User: A lone tyrosine is the only aromatic residue in the site on my target, a PqqD family protein from an Actinomycetes bacterium.

The target sequence is: MPGVPDVRPNPEVVFRRLEDEGVLVHLGTNRIYSLNRTGARLWELVAAGHGRSEVKEEMLSEFDVTEQQLEREIETLVSSLLDEGLFTVASSR

The starting 65-residue minibinder is: SPKDLAENYTDEDIEEMVEQMMPEIAEGFGIGPLPAPGLEYLSDEQLIEVADRLAVKYEEYMRAN

The predicted pose of the binder on its target:
């Protein structure tokens, strides 16, 4: 999709893996969030520096979803993470 | 005081947060807030400690259930 920015974890957010799931702590807002299994995996892939197509490709191989469903779910989750300040837009300088 | 509230986070509080995770995380690609009273008063170090304790309790809870 055109116009979707590259994202990265906000450096003020701490991630902790809980077996297959995860917890995020936003140190700037003092809010804590849970990530389910797929959300935690998306977080880890983005945190490892993978781009959107690599994240999609890896998650298609790991989860029983269609490509169309996965693209919708990724878009929704990324938007939520941006809205909460958990992701930020990656920028070059 | 804000400090007194921060010191009220017991193992039981952590267990209650873990229990709230289980029913609400089960479906789809999800993120859910984990509200608890007094989080806004915790220092960065205390917040990180809560996250670490959640990870430990989560594993214990999953093993027992």
């Amino acid at each position: 999709m055109p116009g979707v920015p590259d994202v990265r974890p906000n450096p003020e957010v701490v991630f902790r893996r809980l077996e297959d799931e995860g917890v995020l702590v936003h140190l700037g807002t003092n809010r804590i969030y849970s990530l389910n299994r797929t959300g935690a995996r998306l977080w880890e892939l983005v945190a490892a520096g993978h781009g959107r197509s690599e994240v999609k490709e890896e998650m298609l191989s790991e989860f029983d979803v269609t490509e169309q469903q996965l693209e919708r779910e990724i878009e929704t989750l990324v938007s939520s993470l941006l809205d909460e300040g958990l992701f930020t837009v990656a920028s070059s300088r | 005081s804000p400090k007194d509230l921060a010191e009220n986070y017991t193992d039981e509080d952590i267990e209650e947060m873990v229990e709230q995770m289980m029913p609400e995380i089960a479906e789809g690609f999800g993120i859910g807030p984990l509200p608890a009273p007094g989080l806004e008063y915790l220092s960065d170090e205390q917040l990180i400690e809560v996250a670490d304790r959640l990870a430990v309790k989560y594993e214990e809870y999953m093993r027992a259930n």

How do they meet?

Model: Every structure and binding outcome here is computed, and none is measured. Binder residues 28 to 34 run along target I32 to N36, making backbone hydrogen bonds around that tyrosine, Y33. The following binder loop holds target N30, while the second and third helices cover target L18, V23, V25 and L27.

User: With the start as the current lead, judge the Y41S and Y58R candidate: does binding drop?

Model: No, it is predicted to hold steady. In the third helix, R58 still rests on target L18 and trades tyrosine's hydrogen bond to target E21 for a salt bridge, plausibly an even exchange. Loop position 41 only grazes target N30 either way. The lead stays.

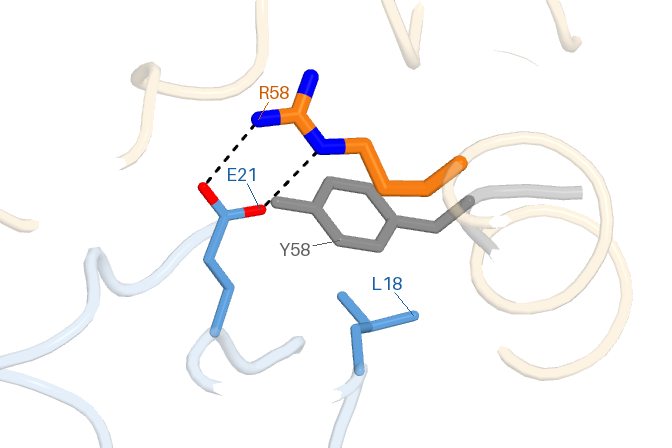
Y58R beside target L18 and E21, with the old side chain gray, the new one orange and target residues blue. The close-ups each come from a single predicted structure, whose polar contacts are dashed; the description keeps to bonds found in a majority of the models.

User: What do G28H and E40I do to the strength of the complex?

Model: They weaken it greatly in the prediction. In the lead, these loop residues bond through their backbones to target N36 and N30, respectively. The candidate has no reliable placement, so neither mutation can be singled out.

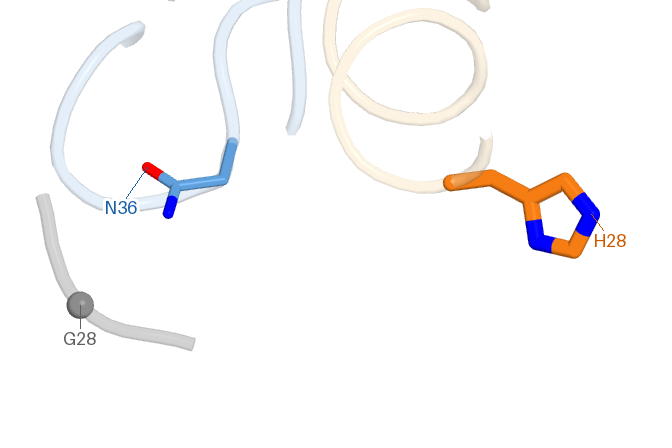
G28H overlaid on the earlier pose, beside target N36.

User: We are deciding what to keep, so should M21E bind worse than the current lead?

Model: Yes, it is expected to bind worse. The second-helix methionine lies against target L18, V23 and S34, whereas glutamate finds no lasting contact. A charge probably suits this largely greasy patch poorly.

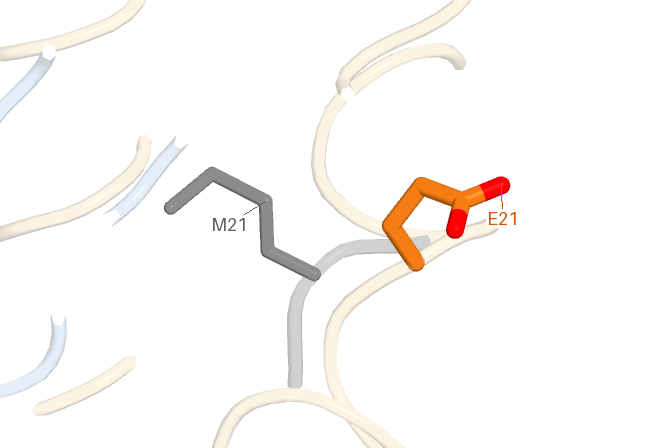
M21E, with the old binder overlaid on the new pose.

User: Judge D44N with A55V: does binding drop?

Model: No, predicted binding holds steady. In the third helix, position 44 keeps touching target L27, and V55 reaches target R16 as well as L18. Binder M21 and L47 lose some packing, perhaps offsetting that gain. Neither mutation is kept.

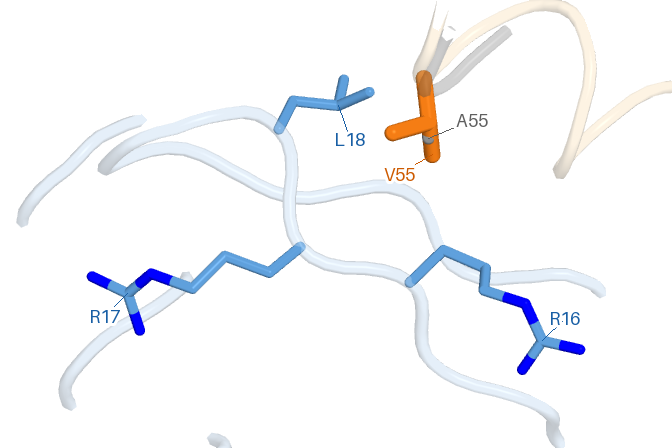
A55V beside target R16, R17 and L18.

User: What do I25Y and A55G do to the complex?

Model: They are predicted to weaken it. Second-helix I25 contacts target E21 and N36, but tyrosine merely brushes E21. Glycine at 55 gives up most of the contact with target L18 and may also loosen its helix. Either mutation could be responsible.

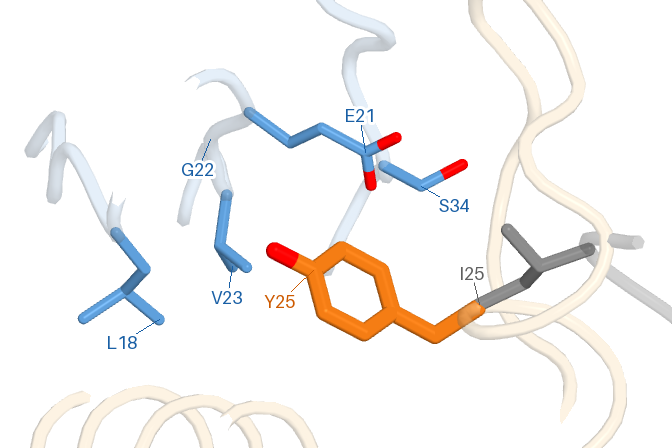
I25Y overlaid in the new pose, near target L18, E21, V23 and S34.

User: Should L47M bind worse than the current lead?

Model: No, about the same is expected. This third-helix side chain keeps target V25 and N30 and exchanges L27 for I32, while binder E40 loses its bond to target N30. One hydrophobic residue seems to stand in for another, and the lead stays.

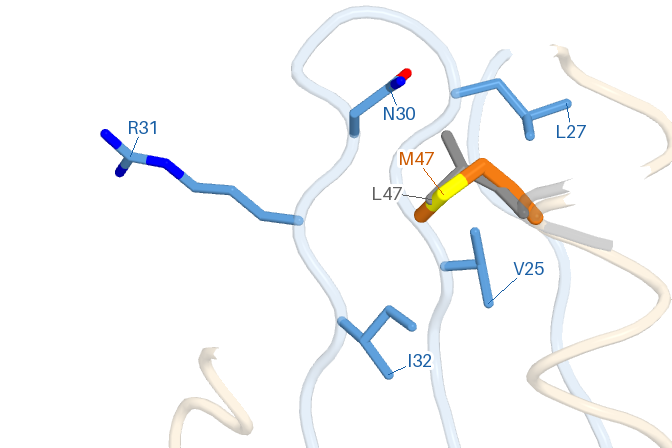
L47M among target V25, L27, N30 and I32.

User: Judge D44E with M62I: does binding drop?

Model: No, it holds steady in the prediction. E44 meets target L27 as aspartate does, and farther along the third helix, position 62 loses only a faint touch on target E19. Neither mutation carries forward.

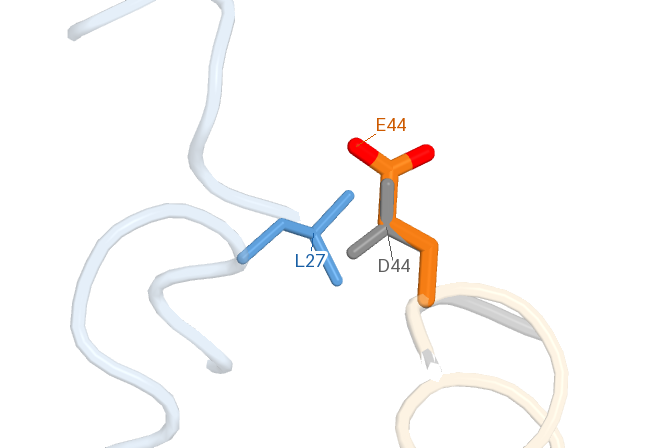
D44E beside target L27.

User: What do E40D and Y58M do to the strength of the complex?

Model: They lower its predicted strength. D40 preserves the backbone bond to target N30. M58 shifts from target L18 toward V23 and S34 and loses the hydrogen bond to target E21. Since tyrosine and arginine both offer that glutamate a polar partner, this loss is a plausible cause, though not an isolated one.

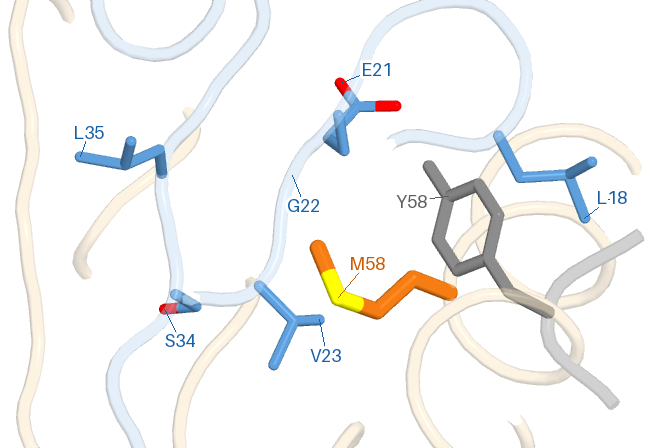
Y58M near target L18, E21, V23 and S34.

User: Should G30P with E59N bind worse than the current lead?

Model: No, it is predicted to bind better, and becomes the lead. Loop G30 hydrogen-bonds to target N36, whereas proline nestles against target S34 and L35, and binder P33 gains target R31. Proline may stiffen the loop, while third-helix N59 removes a negative charge near target E19. Either could help.

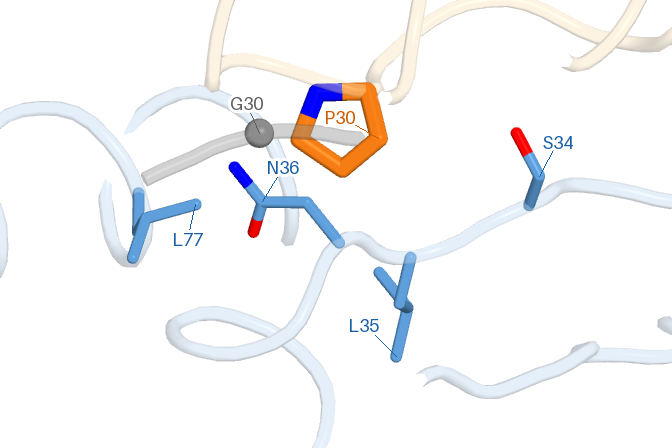
G30P near target S34, L35, N36 and L77.

User: Judge L42R with I48F: does binding drop?

Model: Yes, predicted binding drops steeply. In the lead, loop L42 bonds through its backbone to target N30, and third-helix I48 skims target V14 and R16. No dependable complex emerges, so contacts cannot show whether charge or bulk is to blame.

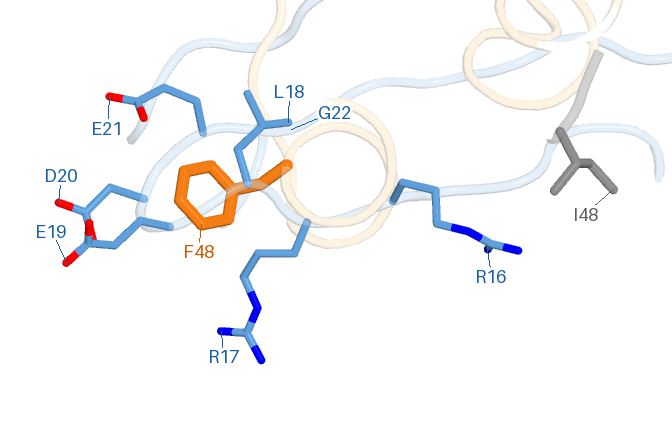
I48F overlaid on the earlier pose, with target R16 through G22.

User: What do I31E and L34R do to the complex?

Model: They weaken it severely in the model. Strand residue I31 sits against target S80, L81 and E84, and glutamate loses that hold. Loop L34 packs against and backbone-pairs with target I32, which arginine hardly reaches. The binder shifts, suggesting that this stretch needs hydrophobic anchoring.

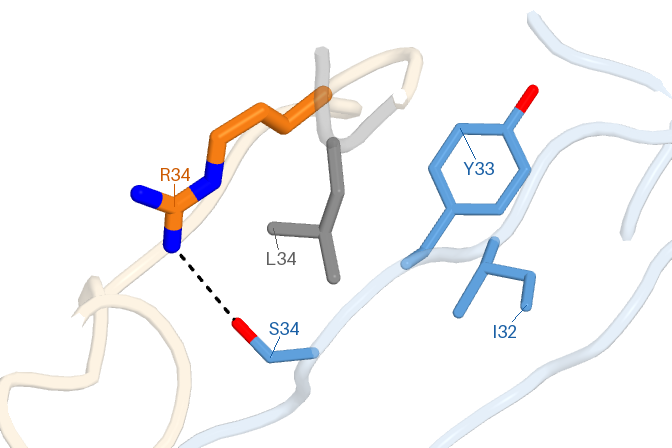
L34R beside target I32, Y33 and S34.

User: Should L39F bind worse than the current lead?

Model: Yes, far worse by prediction. Both loop residues make the backbone bond to target N30 and lean on target I32. Binder Y58 loses its packing against target E21, but the contacts do not explain so large a fall.

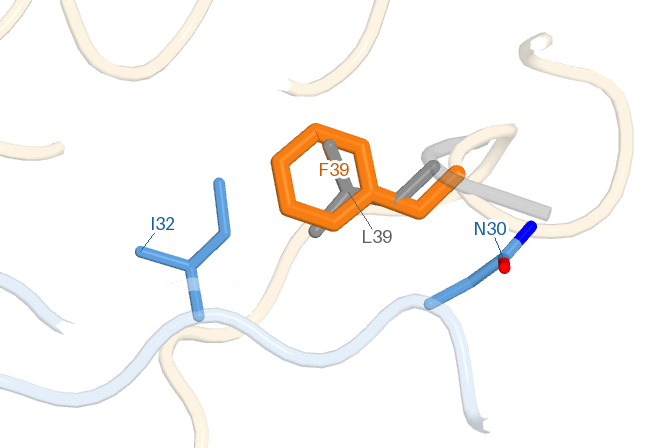
L39F beside target N30 and I32.

User: Judge A55F: does binding drop?

Model: Yes, computed binding drops sharply. Alanine just grazes target L18, while phenylalanine presses on R17 and L18, and binder G28 loses its bond to target N36. The ring may be too large to let the binder seat properly.

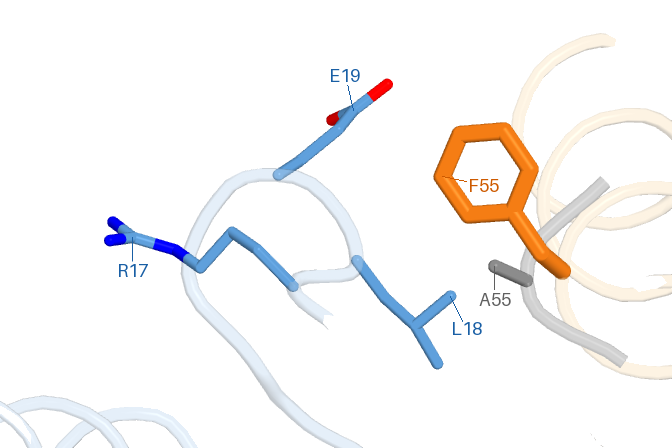
A55F beside target R17, L18 and E19.

User: What do I25A and E40A do to the complex?

Model: Nothing notable is predicted, so the lead stays. A25 lets go of target E21 and N36, but binder F29 and P30 gain backbone bonds to N36, possibly compensating. A40 retains the bond to target N30, which uses only its backbone.

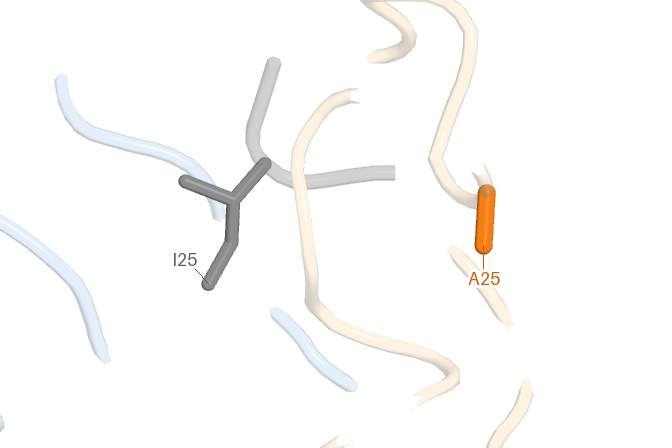
I25A, with the old binder overlaid on the new pose.

User: Should L42M with A51K bind worse than the current lead?

Model: Yes, it is expected to bind far worse. In the lead, L42 bonds to target N30, and third-helix A51 lies lightly against target R16, V23 and V25. Lysine might crowd that space or repel the arginine, but without a trustworthy pose this is conjecture.

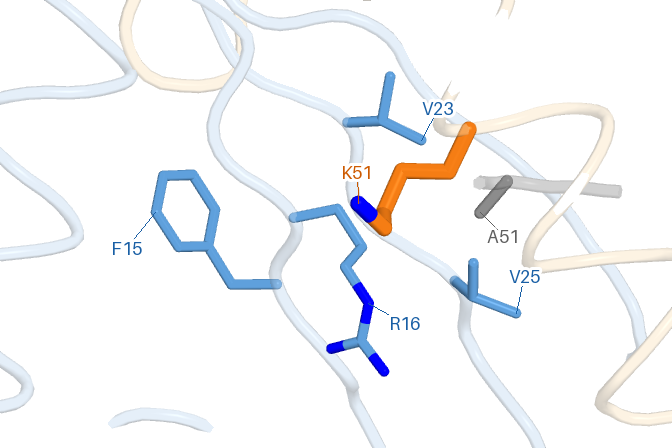
A51K overlaid on the earlier pose, near target F15, R16, V23 and V25.

User: Judge L47Q: does binding drop?

Model: No, predicted binding climbs, making this the lead. Leucine only packs against target V25, L27 and N30. Glutamine keeps L27 and hydrogen-bonds to N30, which probably suits that polar residue better. Binder F29 and P30 also gain backbone bonds to target N36, though L39 loses its own to target N30.

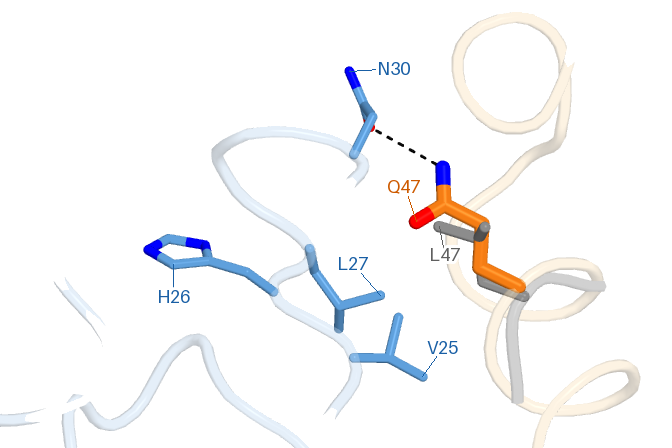
L47Q among target V25, H26, L27 and N30.

User: What do L39E and Q47N do to the complex?

Model: They are predicted to weaken it greatly. With no credible pose, the cause is uncertain. Glutamate puts a charge where L39 rests on target N30, R31 and I32, and asparagine may be too short to make Q47's hydrogen bond.

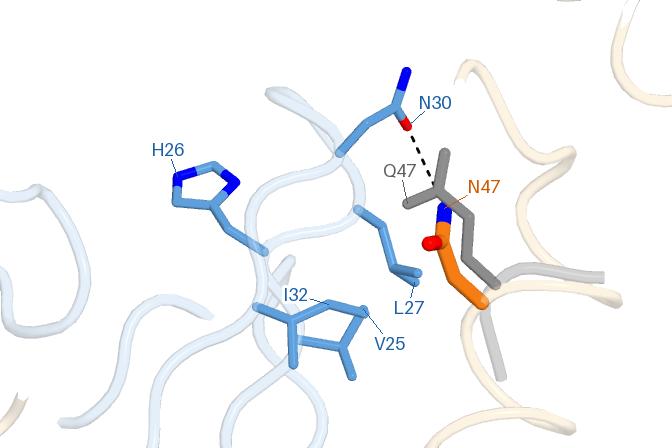
Q47N near target V25, L27, N30 and I32.

User: Should P35Y with L39F bind worse than the current lead?

Model: No, it is predicted to bind better, and takes the lead. Loop position 35 has no stable target contact before or after, and F39 covers target N30, R31 and I32 just as leucine does. The contacts leave the gain unexplained. Since L39F alone fares badly on the earlier lead, its effect may depend on binder Q47 or Y35, or Y35 may supply the benefit.

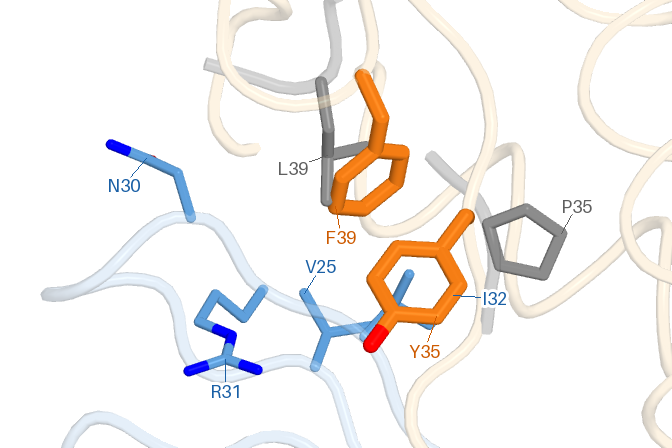
L39F and P35Y, with target V25, N30, R31 and I32.

User: Judge P30V with V50I: does binding drop?

Model: Yes, it drops in the prediction. V30 keeps the backbone pairing with target N36 but loses proline's contact with target L77, and neighboring binder F29 loses its own pairing with N36. Third-helix position 50 loses a faint touch on target I32. The loop change looks the likelier cause, though neither mutation is isolated.

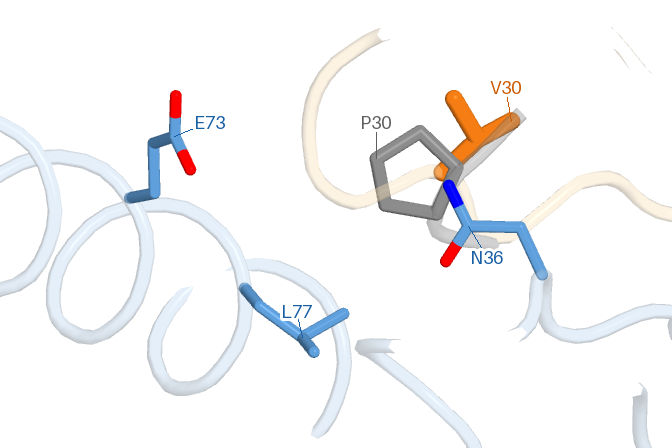
P30V near target N36, E73 and L77.

User: Which design is best overall?

Model: The one carrying G30P, P35Y, L39F, L47Q and E59N, which is predicted to bind far better than the start, with a confidently modelled interface.

Its sequence is: SPKDLAENYTDEDIEEMVEQMMPEIAEGFPIGPLYAPGFEYLSDEQQIEVADRLAVKYNEYMRAN

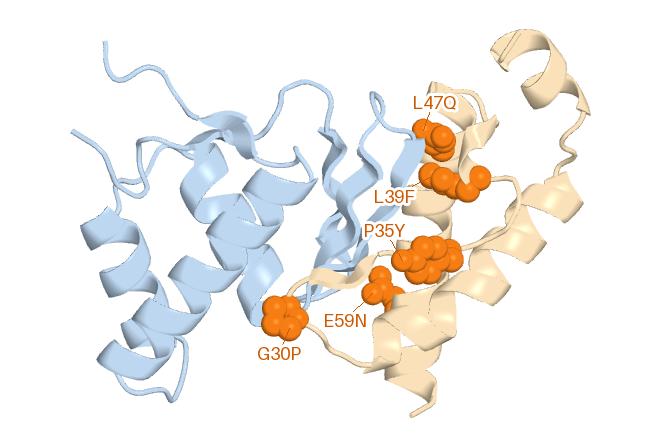
The final complex, with the target pale blue, the binder pale orange and side chains that differ from the start as orange spheres.

User: What does this target want from a binder?

Model: The predictions favor backbone pairing along target I32, S34 and N36, supported by hydrophobic side chains. Binder I31 lies against target Y33, L35, L77 and L81, binder L34 covers target I32 to S34, and proline seems to suit binder position 30. Near target N30, they favor glutamine at binder 47, the only gain traced to a single mutation, and a hydrophobic residue at 39 whose best size appears to depend on context. They also favor nonpolar M21, small residues at binder 51 and 55, and a side chain at 58 that can both cover target L18 and bond to target E21.

They argue against glutamate at binder 21 and a large ring at 55. Less certainly, because these come from paired mutations, they disfavor charges at binder 31, 34, 39, 42 and 51, histidine at 28 and phenylalanine at 48.